# Side-chain swaps in a minibinder against an Alkalimarinus nucleotidyltransferase family protein

A tyrosine in a surface loop, with a methionine and an isoleucine close by, marked the binding site on the target, a nucleotidyltransferase family protein from Alkalimarinus. Its partner was a helical minibinder of 64 residues.

Target sequence: MNNLSGLYILLAAGFSRRFGSPKQLHTLPSGSSIINTAIDALTKSGCDFVVAIREDDTALLAHLHHLNISIIKVKNAEQGLSSVIAEATEALHTRATDWIGICLADMPYIQSKTLTDLTSYVTPNTIIRPSYQGKPGHPVLFGRDYFDELTQLAGDDGAKSIIKRFPDALQAIDVEDSMVLYDIDKPESVR

Starting binder: MSRIEYIADPVYFLVVERGELEFAVDFLIEQGMTEEDVREYLPEYLDEENIENIINLLRELLSR

Modelled complex:
Amino acid sequence: MNNLSGLYILLAAGFSRRFGSPKQLHTLPSGSSIINTAIDALTKSGCDFVVAIREDDTALLAHLHHLNISIIKVKNAEQGLSSVIAEATEALHTRATDWIGICLADMPYIQSKTLTDLTSYVTPNTIIRPSYQGKPGHPVLFGRDYFDELTQLAGDDGAKSIIKRFPDALQAIDVEDSMVLYDIDKPESVR
Amino acid sequence: MSRIEYIADPVYFLVVERGELEFAVDFLIEQGMTEEDVREYLPEYLDEENIENIINLLRELLSR
């Protein structure tokens, strides 16, 4: 049994607006918002997590105020996804975690079981990424040996640049969850 | 959230908002939904045309 500890960072610091309000607050037929769906999956997984939100996103902050969840307010979201990851990781890695997983709020349908199962593979010296039918997915989990790389991320590529620099650390895990591939904002490409 | 709601939300989004019928049907198969299940439970969320499109593709994929 894996005795490692860690947490997911749910990245919800984007600037997308598409219905006169933040996309994350869009409501689906069940009555749930996109952001609440993502949070529910993490809650049911039993994994620790923190939601990273722009400090100026007053609508999303007000929405989440009613939930009993941990929130990090990030200041550098205008500098891109890598800067959000770097800022959030810097705030959190001192909690003596063995791993950090990067979740995107735009991928709300990843199953709770998948989130839990991936944590059983991560070690301090590995990077874990799910694969569905040969296609790489999300979330990506980084062992603590890569926390310095996460805190130093810059540019627009997010955590993908770390995978490119350390391909031997990457362990792809076959999963039966097609939703590891589905970003609600990216209708065209398969990952 | 009920199991059906968990399935219906992403199927609605994939079919109605994104036009990604093939992905939606693959997801339904992954979740173990039969043609009977689709006809019984999904009309609350999807119109008749989308239901028939789902069922036609579901039949095609399961016959392979």

All structures and changes in binding were computed, and none was checked by experiment. Each design was made from, and compared with, the best one so far, called the incumbent.

## Lysine at position 23

According to the structural model, F to K at position 23 sharply decreased binding. In the binder's second helix, F23 had rested against target S178 and Y182, but the lysine design could not be placed reliably. A charge was probably costly beside the tyrosine ring.

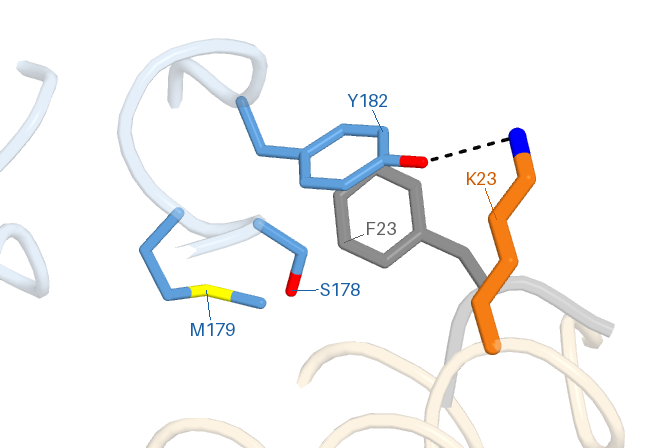
F to K at position 23 near target S178, M179 and Y182, with the old side chain gray, the new one orange and target residues blue. Throughout, dashed lines are the polar contacts of just the one model drawn; the text counts only contacts that most of the models share.

## Aspartates at positions 5 and 10

E to D at position 5 with P to D at position 10 was predicted to make a far poorer binder. In the first helix, E5 had touched target S30, and P10 had met target Y109 and M179. No dependable complex emerged. A carboxylate may have suited that nonpolar pair badly, although the shortening at position 5 could also have contributed.

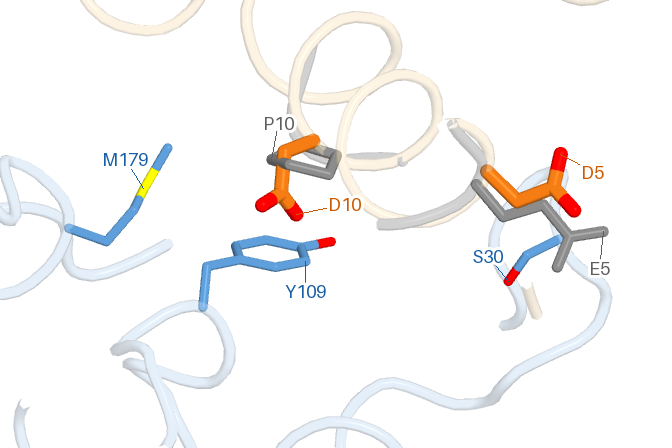
E to D at position 5 and P to D at position 10, laid onto the earlier pose near target S30, Y109 and M179.

## Tryptophan at 20 and aspartate at 27

With E to W at position 20 and F to D at position 27, the modelled complex appeared much less stable. Binder loop residue E20 had only grazed target Y182 and P187, while F27, in the second helix, lay against target M179. The new binding geometry was uncertain. Added bulk in the loop or a charge against methionine could have been responsible.

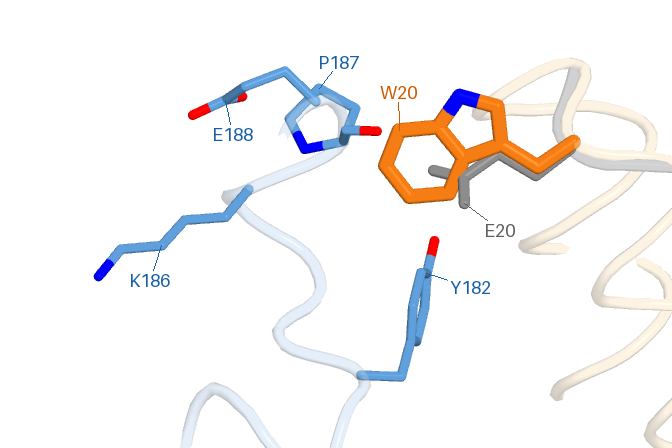
E to W at position 20, laid onto the earlier pose near target Y182, P187 and E188.

## Alanine at position 23

F to A at position 23 improved predicted binding. Alanine gave up the contact with target S178 and scarcely reached Y182. Elsewhere, binder Y6 exchanged its hydrogen bond to the target Y109 backbone for bonds to target D40 and K44, and binder R18 lost its bond to the target I184 backbone. The gain may have come from this resettling, with a small neutral residue tolerated where lysine was not. This design became the incumbent.

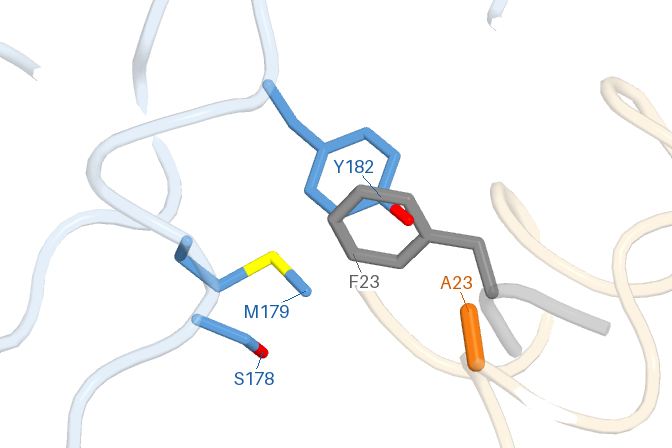
F to A at position 23 near target S178, M179 and Y182.

## Phenylalanines at 14 and 18, lysine at 23

In the structural model, L to F at position 14, R to F at position 18 and A to K at position 23 greatly decreased binding. Binder L14 had touched target M179 and Y182, and binder R18, also in the first helix, had leaned on Y182. No reliable arrangement replaced these contacts. Lysine had already fared badly alone, so the rings could not be judged separately.

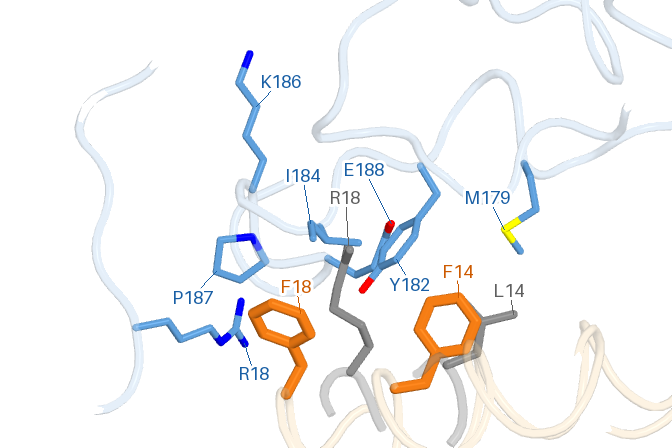
L to F at position 14 and R to F at position 18 near target M179, Y182 and I184.

## Histidine at position 13

Against the incumbent, F to H at position 13 was predicted to leave a far poorer binder. F13 had reached from the first helix to target Y109, Y182 and I184, whereas the histidine design found no convincing fit. A smaller, more polar ring probably served this hydrophobic patch poorly.

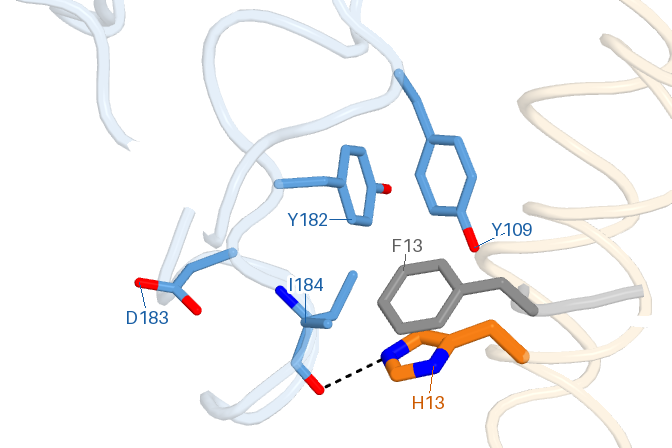
F to H at position 13 near target Y109, Y182 and I184.

## Isoleucine at 6, histidine at 13 and alanine at 14

Carrying Y to I at position 6, F to H at position 13 and L to A at position 14, the computed complex appeared much less stable. Its geometry was unresolved. Isoleucine lacked the hydroxyl for bonding to target D40 and K44, and alanine offered less surface to target M179 and Y182, but the histidine alone could have explained the loss.

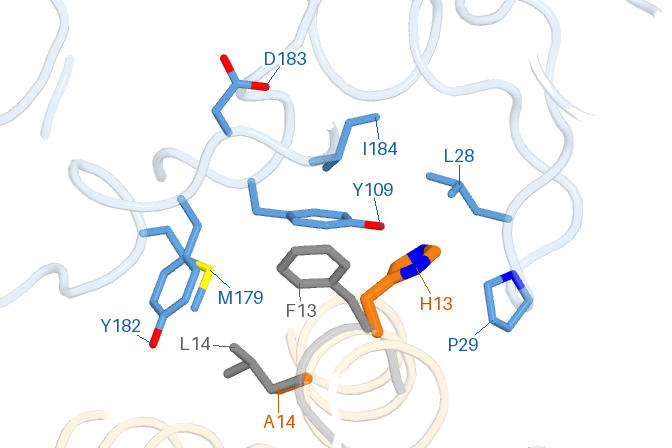
F to H at position 13 and L to A at position 14, laid onto the earlier pose near target Y109, M179 and Y182.

## Glycine at 17 and leucine at 18

E to G at position 17 with R to L at position 18 severely weakened predicted binding and left no trustworthy placement. Binder E17 had no lasting target contact in the incumbent, and binder R18 had rested on target Y182. Glycine may have loosened the helix, or leucine may have lacked arginine's reach.

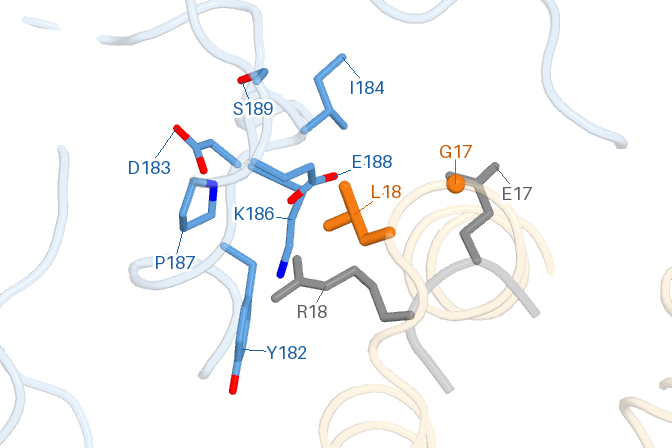
E to G at position 17 and R to L at position 18 near target Y182, I184 and K186.

## Tyrosine at 13 and valine at 14

According to the model, F to Y at position 13 with L to V at position 14 greatly decreased binding. Tyrosine kept the phenylalanine's contacts and, like binder R18, gained a hydrogen bond to the target D183 backbone. The shorter valine kept target Y182 but lost M179. Binder R18 also left Y182, and binder Y6 lost its bond to target K44. The new bonds apparently did not repay these losses.

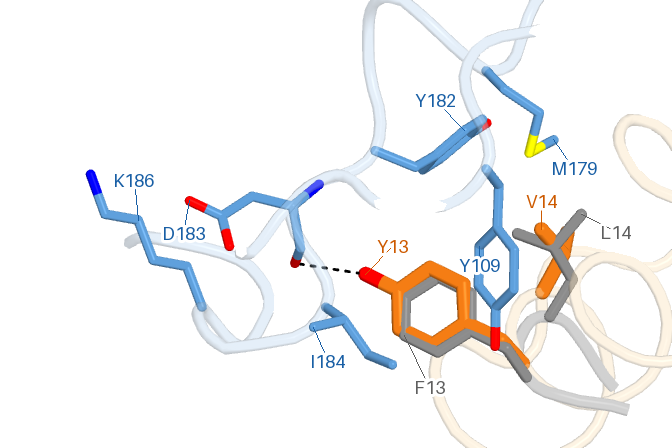
F to Y at position 13 and L to V at position 14 near target M179, Y182 and D183.

## Leucine at 1, tyrosine at 13 and aspartate at 17

M to L at position 1, F to Y at position 13 and E to D at position 17 were predicted to give a poorer binder. The binder's first residue kept its backbone bond to target K44 but lost contact with target S32 and T37. Tyrosine again bonded to the target D183 backbone, and neither acid at position 17 engaged the target steadily. Burying a hydroxyl may have cost more than its bond returned, though tyrosine was never tested alone.

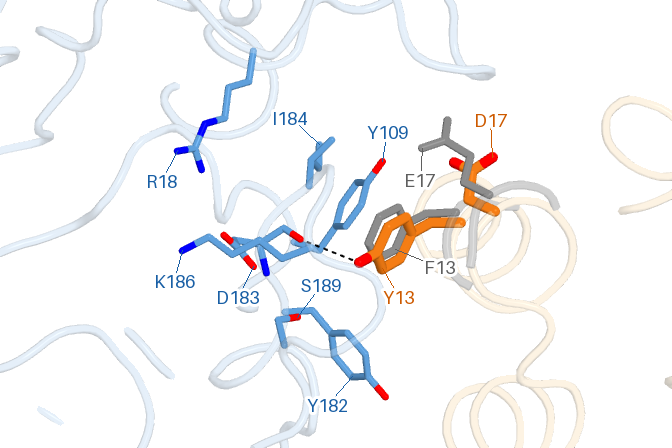
F to Y at position 13 and E to D at position 17 near target R18, Y182 and D183.

## Lysine at 14, isoleucine at 30 and serine at 31

With L to K at position 14, E to I at position 30 and Q to S at position 31, the predicted complex appeared far less stable and was poorly defined. In the second helix, E30 had only brushed the target around D177 and S178, and Q31 had skimmed target Q111. The likeliest cause was the new charge where leucine had met target M179 and Y182.

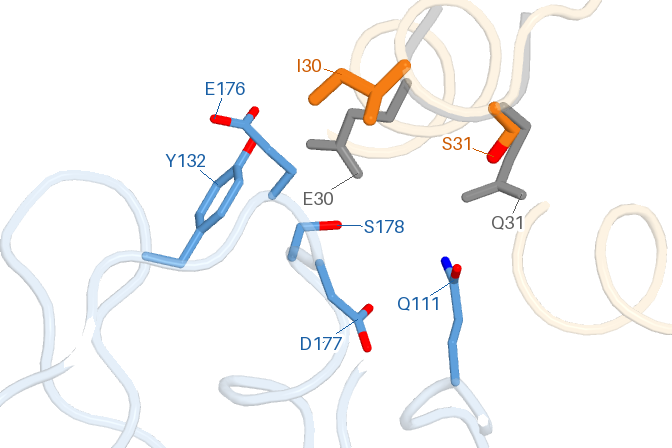
E to I at position 30 and Q to S at position 31, laid onto the earlier pose near target Q111, D177 and S178.

## Proline at 9 and alanine at 30

D to P at position 9 with E to A at position 30 strongly weakened predicted binding, leaving the binder's position in doubt. Binder D9 had touched target L28, S30 and Y109, hydrogen bonding to the side chain and backbone of S30. Proline could not reproduce those bonds and may have distorted the first helix, probably a greater loss than the marginal contacts of binder E30.

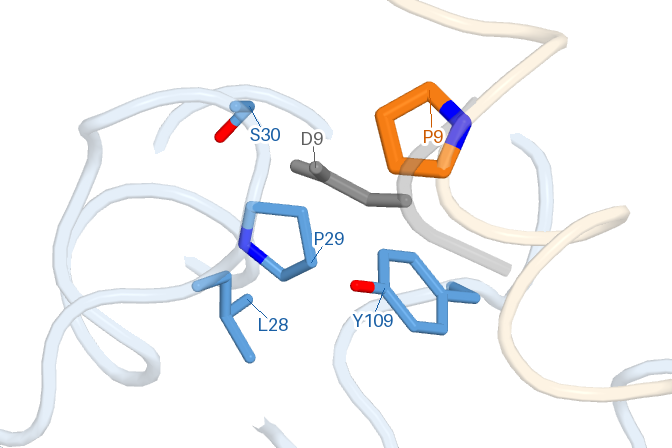
D to P at position 9 near target L28, P29, S30 and Y109.

## Alanine at 20, methionine at 27 and lysine at 45

By the structural model, E to A at position 20, F to M at position 27 and Y to K at position 45 sharply decreased binding. Binder E20 had hydrogen bonded to target Y182, F27 had met target M179, and loop residue Y45 had lain against target P29. With no credible complex to inspect, the missing bond and missing rings all remained possible causes.

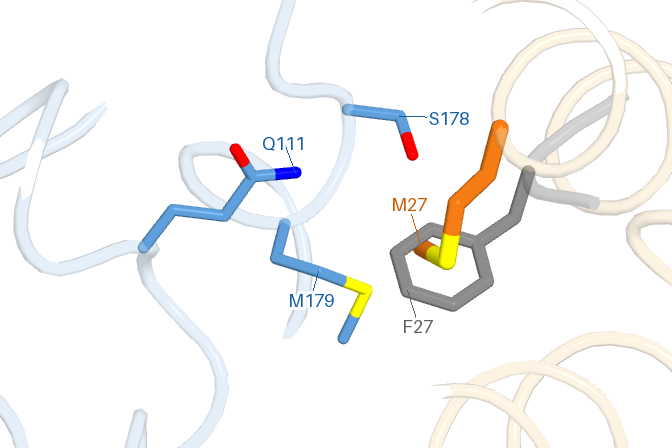
F to M at position 27 near target Q111, S178 and M179.

## Alanine at 10, phenylalanine at 23 and lysine at 61

P to A at position 10, A to F at position 23 and L to K at position 61 were predicted to make a better binder. Alanine kept target Y109 but released M179, while the restored F23 met target S178, M179 and Y182. Binder Y6 returned from target D40 and K44 to Y109. Position 61, in the fourth helix, made no steady target contact either way. Since removing F23 had helped earlier, its value probably depended on context, perhaps on a first helix freed of proline. All three swaps entered the new incumbent.

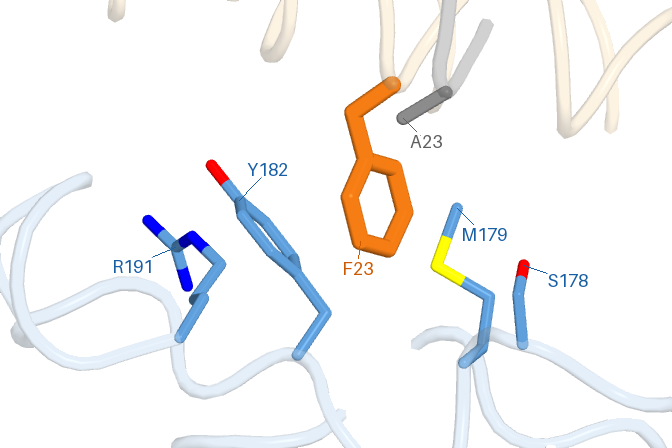
A to F at position 23 near target S178, M179 and Y182.

## Proline at 9, alanine at 17 and lysine at 30

Carrying D to P at position 9, E to A at position 17 and E to K at position 30, the modelled complex appeared much less stable. The binder sat differently, with proline against target Y109, M179 and Y182 instead of L28 and S30. Binder E17 had hydrogen bonded to target H26, and E30 to target S178, but neither replacement held a contact. Removing a like charge beside target D177 apparently could not offset the lost bonds.

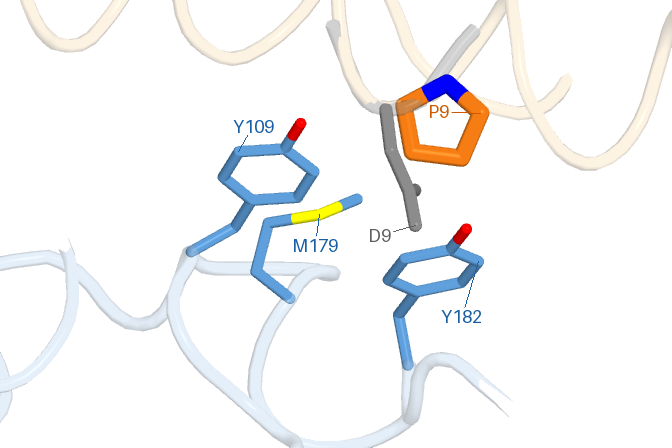
D to P at position 9, with the old binder laid onto the new pose, near target Y109, M179 and Y182.

## Leucine at 6 and isoleucine at 14

Y to L at position 6 with L to I at position 14 improved predicted binding. Leucine stayed against target Y109 without tyrosine's hydrogen bond to its backbone, and isoleucine preserved the contact with target Y182. Binder E17 gained a salt bridge with target R18, and binder M1 met target S32 and T37, although binder F13 lost target F19. A subtly better fit may have explained the gain, which could be credited to neither swap alone. Both passed into the incumbent.

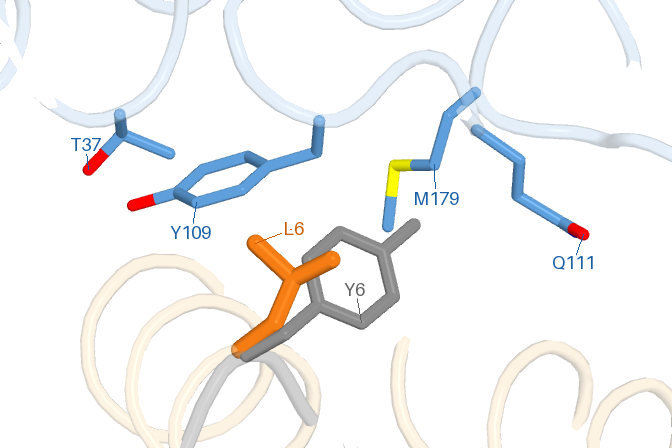
Y to L at position 6 near target T37, Y109 and Q111.

## Isoleucine at position 9

According to the structural model, D to I at position 9 greatly decreased binding, and the binder could not be located with confidence. Aspartate had touched target L28 and hydrogen bonded to target S30. Isoleucine, like proline, lacked a polar side chain, suggesting that those bonds anchored the helix.

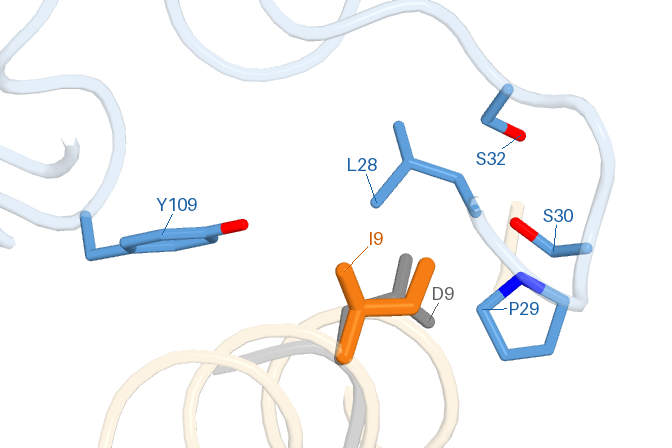
D to I at position 9 near target L28, S30 and Y109.

## The final design and the target's preferences

The best design carried Y to L at position 6, P to A at position 10, L to I at position 14 and L to K at position 61. It was predicted to bind far better than the start, with a confidently modelled interface.

Final binder: MSRIELIADAVYFIVVERGELEFAVDFLIEQGMTEEDVREYLPEYLDEENIENIINLLREKLSR

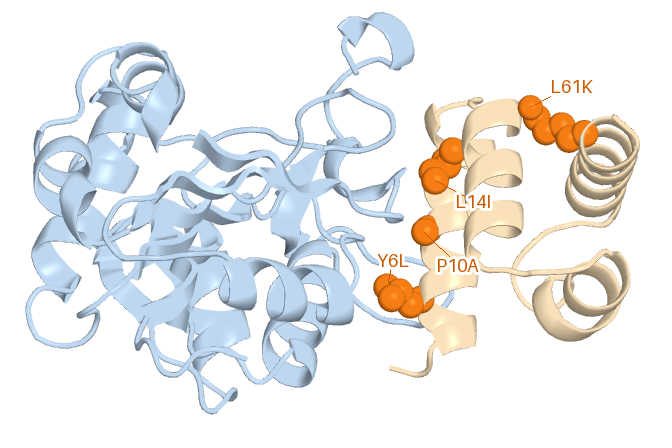
The whole final complex, with the target pale blue, the binder pale orange and side chains that differ from the start as orange spheres.

The predictions favored a nonpolar core: binder F13 against target L28, Y182 and I184, I14 against Y182, L6 and A10 against Y109, and F27 against M179. Position 23 accepted phenylalanine or alanine, depending on context. Binder Y12 and Y45 supplied rings beside target P29.

Around that core, they favored polar side chains with specific partners, most clearly binder D9 bonded to target S30. Less directly supported were binder E17 with target R18 and H26, binder R18 with the backbone of target I184 and K186, binder E20 with target Y182 and R191, and binder E30 with target Y132 and S178.

The clearest swaps to avoid, each predicted to fail alone, were isoleucine at position 9, histidine at 13 and lysine at 23. Combined swaps also argued, less firmly, against proline at 9, tyrosine at 13, and charges at 10, 14 or 27, where the binder faced the target's tyrosines and methionine.